Q: The target is the TubC N-terminal docking domain-containing protein from Pseudorhodoferax.

Target sequence: MTADRVCKLVFDAGMTMHADGAELVLKPAAKLTAELRALLVKHKADLLDFIRQADMLTAETLARAMAVCDRHDDSDQAREDMRREVIETPAHLKADLLEHFRQAYPGPGA

Starting binder sequence: SDDLEENEEDEDEEDEEEERRAAKFSKPVREMKIFLLEKQYQDAIENFAEQVEENGGEVPIKEYEDFVKHLKKILKKILRLLKLLKQ

Here is the predicted structure of the unmutated complex.
């Protein structure tokens, strides 16, 4: 079982998961089954590394997403929506999201 | 029973709220969400295929029904956003 698959299982169960220092934070805790809890305990170190690596992509993804908003002359509300959606993207999808922005919106001066 | 009818009504209300949220998103946000939903759809199929293999090629009928229901919900969200992009 890989950290990527565990993230997918958490997300498919209707939960969010993020790293807070050395701890995994899941919401809502009521959806956490004993089986899923055992997977999280077993893979905790790998999950923290995976989430931290995925989170490193957020700065570039946000910069590209805001450039897209600039090109469309988007409102403040639309920019807030975009920022929130980028930040809230599950860890196992953050690399795909960055690639989406790189391909669809390659950036200035290229 | 009356409880079952309330559950159906709750699903309808959730769908209406999601439609209102989708209508408020900008075109770039809608495109981003379609991309992510398509990845979720692929992931759900892959996760179920792995579950079937781990169970020796067999899953209870309820697990299959839940999987199909889950895929239909993702597809419904994709189609809603695609409809808005075609406007």
């Amino acid at each position: 079982m890989t950290a990527d698959r565990v993230c997918k299982l958490v997300f498919d169960a209707g939960m969010t998961m993020h790293a807070d220092g050395a701890e995994l934070v899941l919401k809502p805790a009521a959806k956490l089954t004993a089986e899923l809890r055992a997977l999280l305990v077993k893979h905790k170190a790998d999950l923290l590394d995976f989430i931290r690596q995925a989170d490193m992509l957020t700065a570039e993804t946000l910069a590209r997403a805001m450039a897209v908003c600039d090109r469309h002359d988007d409102s403040d509300q639309a920019r807030e929506d975009m920022r929130r959606e980028v930040i809230e993207t599950p860890a196992h999808l953050k690399a795909d999201l960055l690639e989406h922005f790189r391909q669809a919106y390659p950036g200035p001066g290229a | 029973s009356d409880d079952l009818e309330e559950n159906e009504e709750d699903e309808d209300e959730e769908d209406e709220e999601e439609e209102r949220r989708a209508a408020k998103f900008s075109k770039p946000v809608r495109e981003m969400k379609i991309f992510l939903l398509e990845k979720q759809y692929q992931d759900a199929i892959e996760n179920f295929a792995e579950q079937v293999e781990e169970n020796g090629g067999e899953v209870p009928i309820k697990e299959y029904e839940d999987f199909v229901k889950h895929l239909k919900k993702i597809l419904k969200k994709i189609l809603r956003l695609l409809k808005l992009l075609k406007q």

A: Every structure and binding outcome discussed here is a computed prediction, with nothing measured.

Q: The first trial is D2N, in the binder's first helix, where Asp2 has no lasting contact with the target. Is predicted binding tighter or looser?

A: Neither, really. Asn2 makes no lasting contact either, so the lost charge probably goes unnoticed. The starting design remains the current lead.

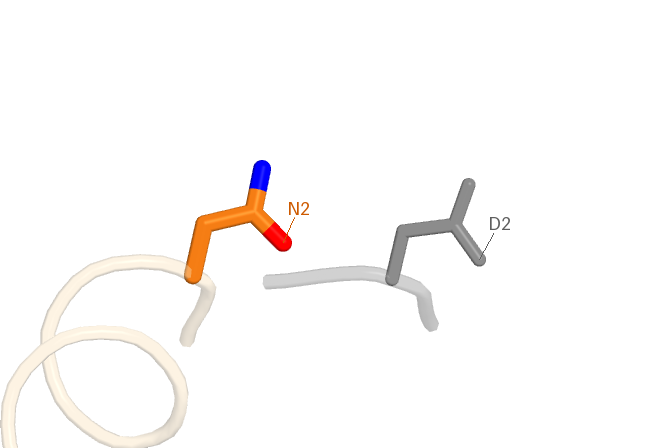
D2N with the old binder overlaid on the new pose, old side chain gray and new orange; target residues would be blue, but none is near enough to draw. Here and below, any dashes link polar atoms that lie close in one sampled model; the text goes by what most predictions agree on, which may be fewer bonds.

Q: His70, in the binder's third helix, only grazes the target's Asp12. What's the likely effect of H70R?

A: Likely no real change. Arginine could in principle pair with that aspartate, but it forms no persistent contact.

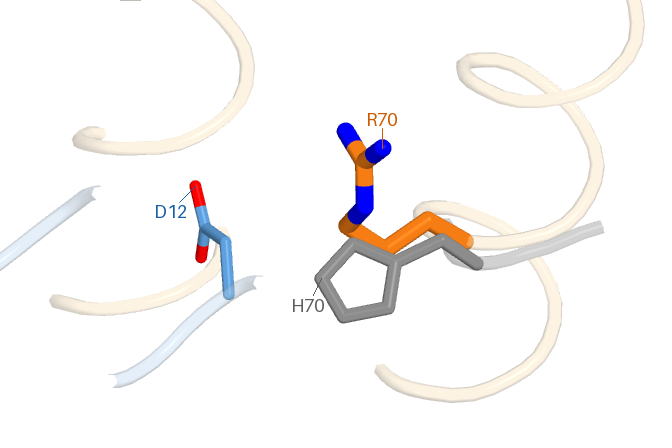
H70R beside the target's Asp12.

Q: The binder has its own Asp12, in the first helix, with no regular partner on the target. Does D12E undermine the current lead?

A: No, it is predicted to keep pace. The longer acidic side chain still finds no partner.

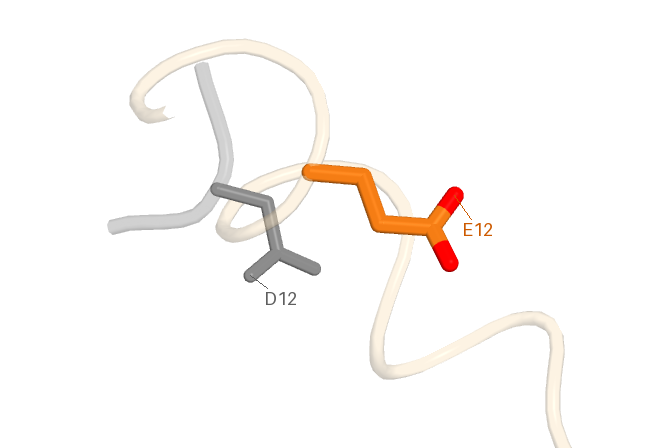
D12E in the binder, with no target residue close enough to show.

Q: Asn47, in the binder's second helix, rests against the target's Lys8 and hydrogen-bonds to its Asp12. Is the N47S variant a poorer binder?

A: No, it is modelled as equivalent. Ser47 keeps neither contact, and the binder's Lys39 also leaves the target's Leu93. This suggests that asparagine's hydrogen bond contributes little overall.

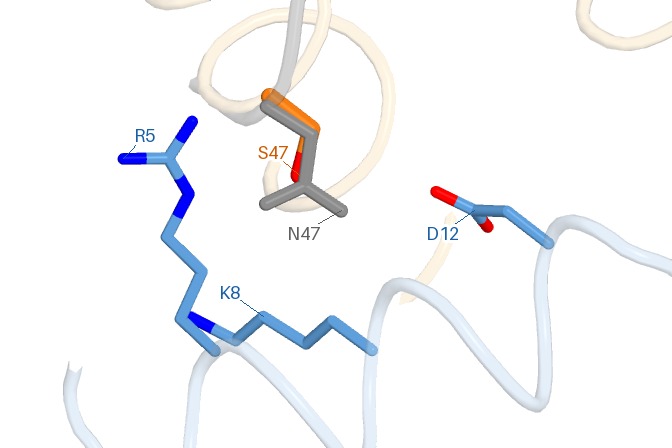
N47S with the target's Arg5, Lys8 and Asp12.

Q: N47L replaces that same asparagine, which touches the target's Lys8 and Asp12. Is it predicted to be beneficial, detrimental or neutral?

A: Beneficial. Leu47 gives up the hydrogen bond but lies against the target's Lys8, Leu9 and Asp12. Covering Leu9 and the hydrocarbon stem of Lys8 is probably worth more than an exposed polar bond, which must compete with water. This variant becomes the current lead.

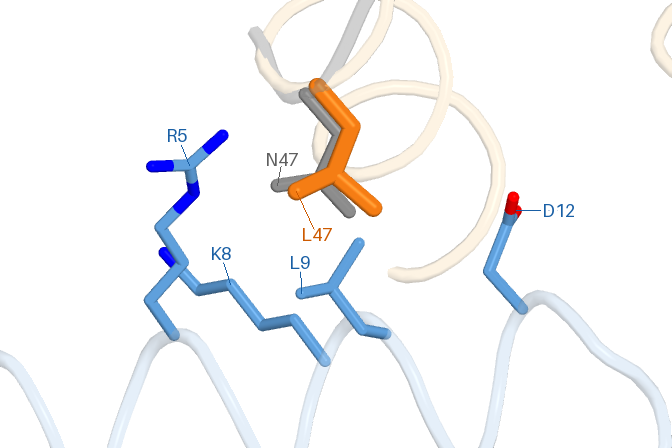
N47L with the target's Arg5, Lys8, Leu9 and Asp12.

Q: Met32, in the binder's second helix, nestles among the target's Met82, Glu85, Leu97 and Phe101. Tighter or looser after M32F?

A: Far looser, by prediction. The variant has no reliable bound arrangement, so its contacts cannot be described. A rigid ring may not fit a hollow that flexible methionine can follow.

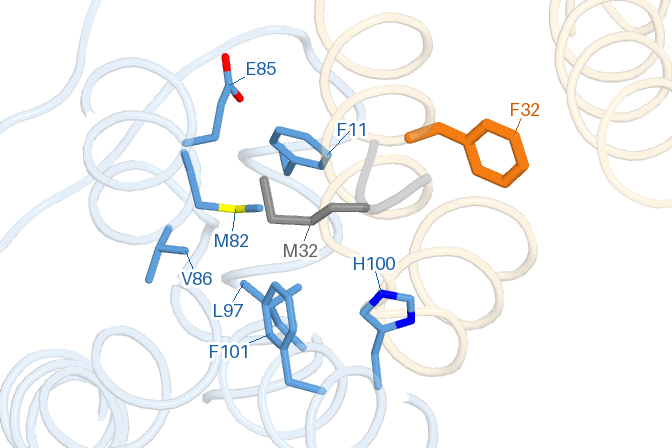
M32F overlaid on the earlier design's pose, with the target's Met82, Glu85, Val86, Leu97 and Phe101.

Q: What's the likely effect of M32Q, replacing the same methionine in that largely hydrophobic cluster?

A: Likely a loss in binding. Gln32 still touches the target's Leu97 and Phe101 but loses Met82 and Glu85, and the salt bridge from the binder's Glu54 to the target's Arg5 disappears. Glutamine has roughly methionine's length, but its amide is costly to bury. The site seems to need both flexibility and nonpolar character, and Met32 stays.

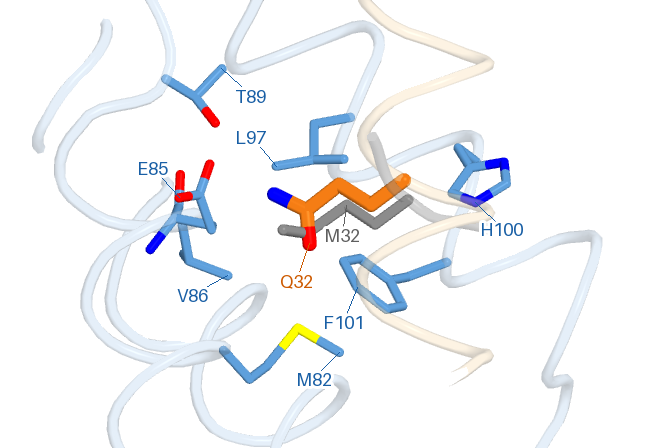
M32Q with the target's Met82, Glu85, Leu97 and Phe101.

Q: Val29, early in the binder's second helix, touches the target's Asp81 and Met82. Does V29T undermine what the current lead does well?

A: No, it is predicted to build on it. Thr29 keeps only Met82, but nearby the binder's Phe25 gains contact with the target's Glu85, and its Ser26 hydrogen-bonds to the target's Asp74. Threonine keeps valine's branched shape while adding a hydroxyl, which may suit this acidic rim and let the adjoining loop settle. The current lead now carries N47L and V29T.

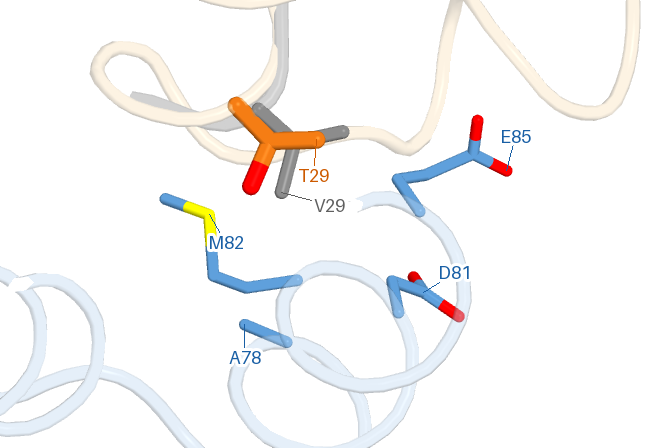
V29T with the target's Ala78, Asp81, Met82 and Glu85.

Q: D12K reverses the charge of the binder's Asp12, which remains outside the interface. Is this variant a poorer binder?

A: No, an equivalent one is expected. Lys12 holds no contact with the target, and the position appears indifferent to charge.

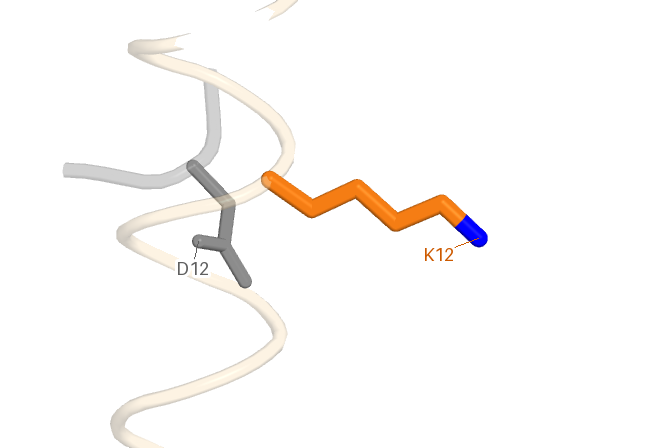
D12K in the binder, with no target residue within drawing range.

Q: Leu36, in the binder's second helix, sits against the target's Thr89, Leu93 and Leu97. Choose a predicted label for L36F: beneficial, detrimental or neutral.

A: Strongly detrimental. Phe36 retains Thr89 and Leu97 but loses Leu93. The binder's Phe25 and Thr29 also part from the target's Glu85 and Met82, respectively. New polar links, from the binder's Asp43 to the target's His92 and from its Glu46 to the target's Lys8, do not compensate. The larger ring probably shifts the helix out of its close fit, so Leu36 is kept.

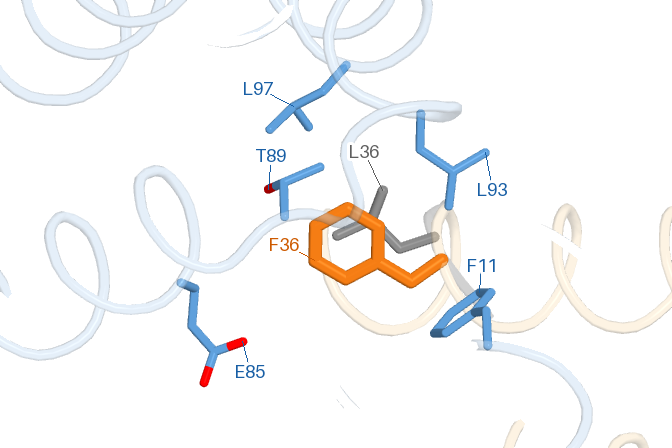
L36F with the target's Phe11, Thr89, Leu93 and Leu97.

Q: Pro28, near the start of the binder's second helix, leans on the target's Val68 and His72. Is modelled binding tighter or looser after P28A?

A: Neither, really. Ala28 merely brushes the target's Val68, His72, Met82 and Tyr105, and the binder's Ser26 loses its hydrogen bond. The contacts don't explain why this costs so little. The current lead stands.

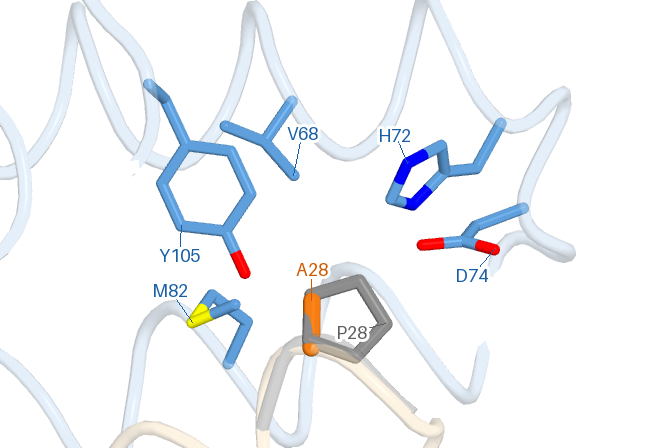
P28A with the target's Val68, His72, Met82 and Tyr105.

Q: In the current lead, the binder's His70 now touches and hydrogen-bonds to the target's Asp12. What's the likely effect of H70N?

A: Likely no real change. Asn70 preserves the hydrogen bond without the ring's packing. Since arginine was also tolerated earlier with no lasting contact, this position probably matters little.

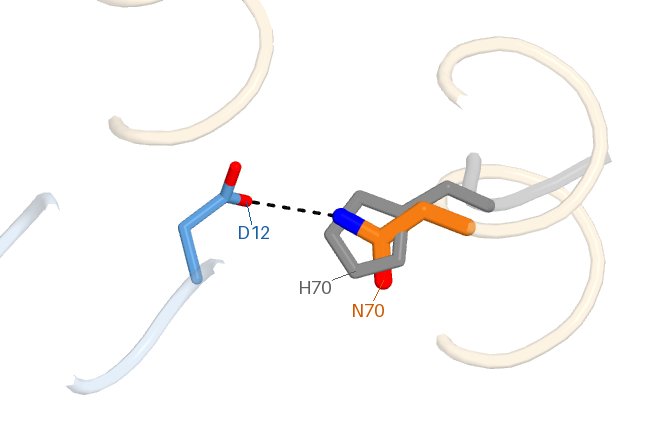
H70N next to the target's Asp12.

Q: Glu46, in the binder's second helix, only just reaches the target's Lys8. Does E46D undermine the current lead?

A: No, it keeps pace in the prediction. The shorter Asp46 has no stable contact, but there was probably little to lose.

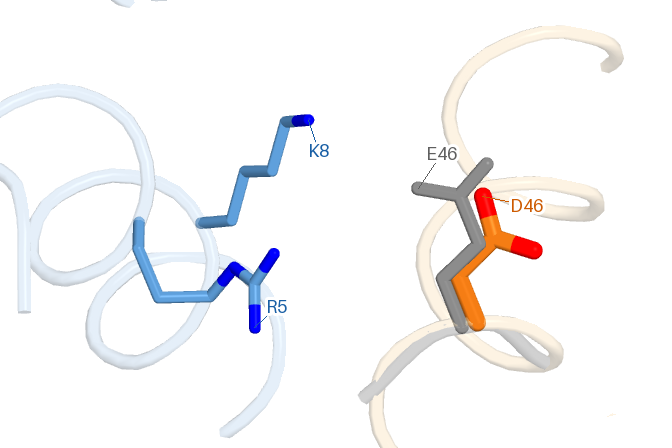
E46D with the target's Arg5 and Lys8.

Q: Phe25, in the loop before the binder's second helix, lies across the target's Asp81 and Glu85. Is the F25Y variant a poorer binder?

A: No, it is computed to be equivalent. Tyr25 keeps both contacts and adds a hydrogen bond to Glu85. However, the binder's Thr29 loses the target's Met82, and its Met32 loses the target's Val86, so gain and loss may cancel. Phe25 stays.

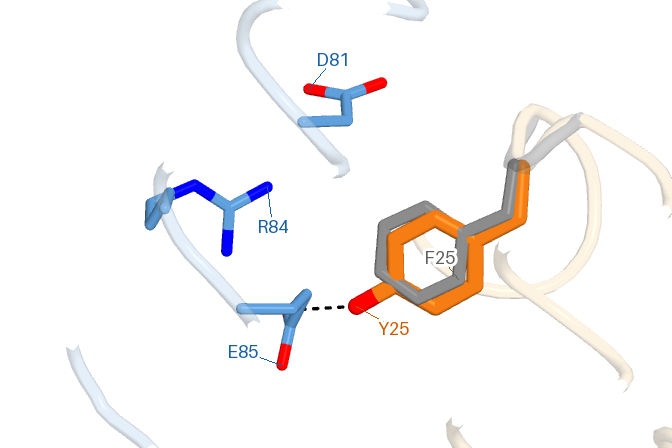
F25Y with the target's Asp81, Arg84 and Glu85.

Q: Lys24, at the end of the binder's first helix, skims the target's Asp81. Is K24M expected to be beneficial, detrimental or neutral?

A: Neutral. Met24 skims it just as lightly, suggesting that the positive charge was too far off to help much.

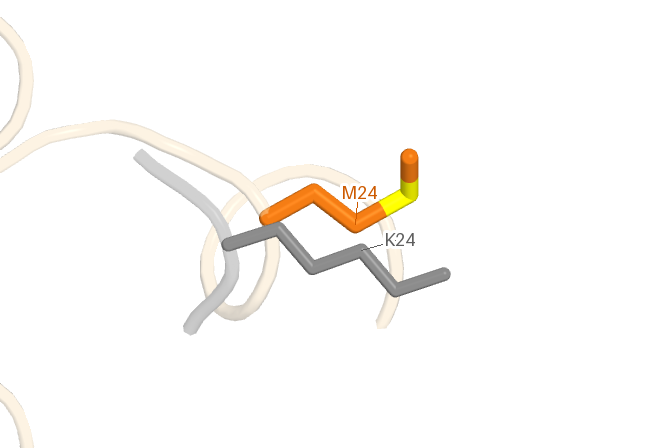
K24M, with no target residue near enough to appear.

Q: The binder's loop residue Ser26 hydrogen-bonds to the target's Asp74. Tighter or looser after S26Y?

A: Predicted binding is much looser. Tyr26 trades that bond for one to the backbone of the target's Val68, and presses against its Cys69, His72, Ala78 and Met82. Other links form too: the binder's Pro28, Lys39 and Asp43 meet the target's Tyr105, Asp96 and His92, respectively. But the binder's Phe25 loses both Asp81 and Glu85, and Pro28 loses His72. The bulky ring seems to make room for itself by displacing its neighbors. Ser26 is retained.

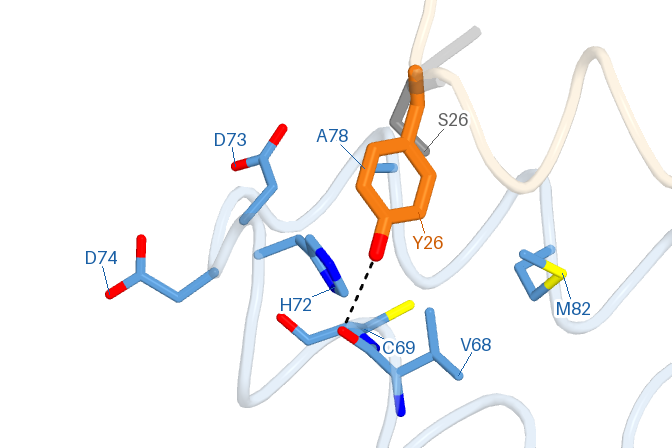
S26Y with the target's Val68, Cys69, His72, Asp74, Ala78 and Met82.

Q: Asp43, in the binder's second helix, packs against the target's Lys8 and forms a salt bridge with it. What's the likely effect of D43E?

A: Likely no real change. Glu43 still touches Lys8 but swaps the salt bridge for packing and a hydrogen bond with the target's His92. The binder's Pro28, Phe35 and Lys39 gain links to the target's Met82, Leu97 and Asp96, respectively, while its Met32 loses Met82 and its Leu36 loses Leu97. This looks like an even exchange, and Asp43 stays.

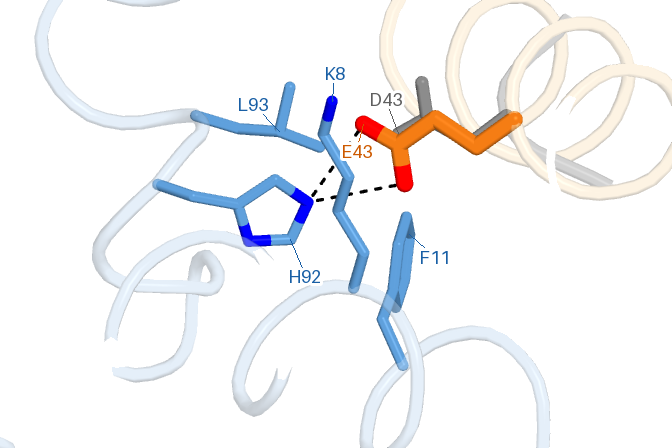
D43E with the target's Lys8, Phe11, His92 and Leu93.

Q: In the current lead, the binder's Leu47 covers the target's Arg5, Lys8, Leu9 and Asp12. Does L47I undermine that design?

A: No, it is expected to keep pace. Ile47 loses Arg5 but holds the other three, so either aliphatic shape seems able to cover this patch. Leu47 remains.

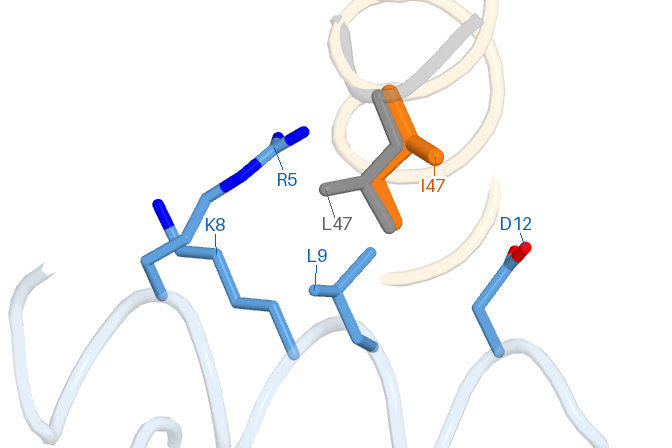
L47I with the target's Arg5, Lys8, Leu9 and Asp12.

Q: Which design is best overall?

A: The one carrying V29T and N47L, which is predicted to bind far better than the starting design, with a confidently modelled interface.

Final binder sequence: SDDLEENEEDEDEEDEEEERRAAKFSKPTREMKIFLLEKQYQDAIELFAEQVEENGGEVPIKEYEDFVKHLKKILKKILRLLKLLKQ

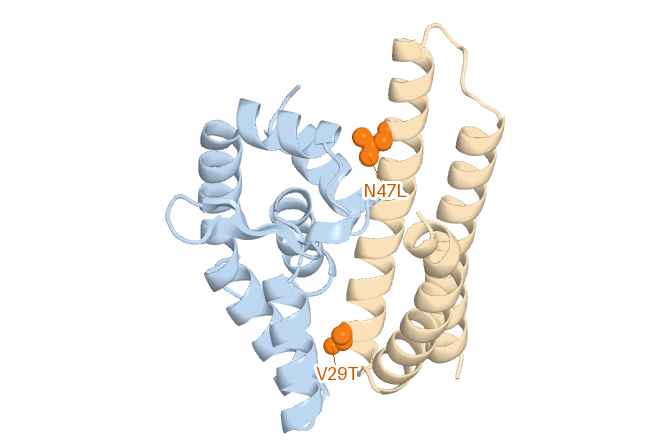
The whole final complex, target in pale blue and binder in pale orange, with the side chains changed from the start as orange spheres.

Q: What does this target want from a binder?

A: The predictions favor a helix with closely fitting nonpolar side chains at its center. The binder's Met32 meets the target's Met82, Glu85, Val86, Leu97 and Phe101, while its Leu36 meets Thr89, Leu93 and Leu97. Farther along, binder position 47 favors leucine or isoleucine over a small polar residue, covering the target's Lys8 and Leu9.

At the target's acidic rim, they favor threonine at binder position 29 and the compact Ser26 beside the target's Asp74, with either phenylalanine or tyrosine at binder position 25. Either acidic residue serves at binder position 43. The binder's Glu31, Lys33, Phe35, Lys39, Gln40 and Glu50 also contact the target, but no trial tests their importance.

The substitutions to avoid, by these predictions, are phenylalanine at binder positions 32 and 36, glutamine at 32 and tyrosine at 26. Those tried at binder positions 2, 12, 24, 28, 46 and 70 make little difference. An extra hydrogen bond or a larger side chain appears to offer no gain when it disturbs the surrounding fit.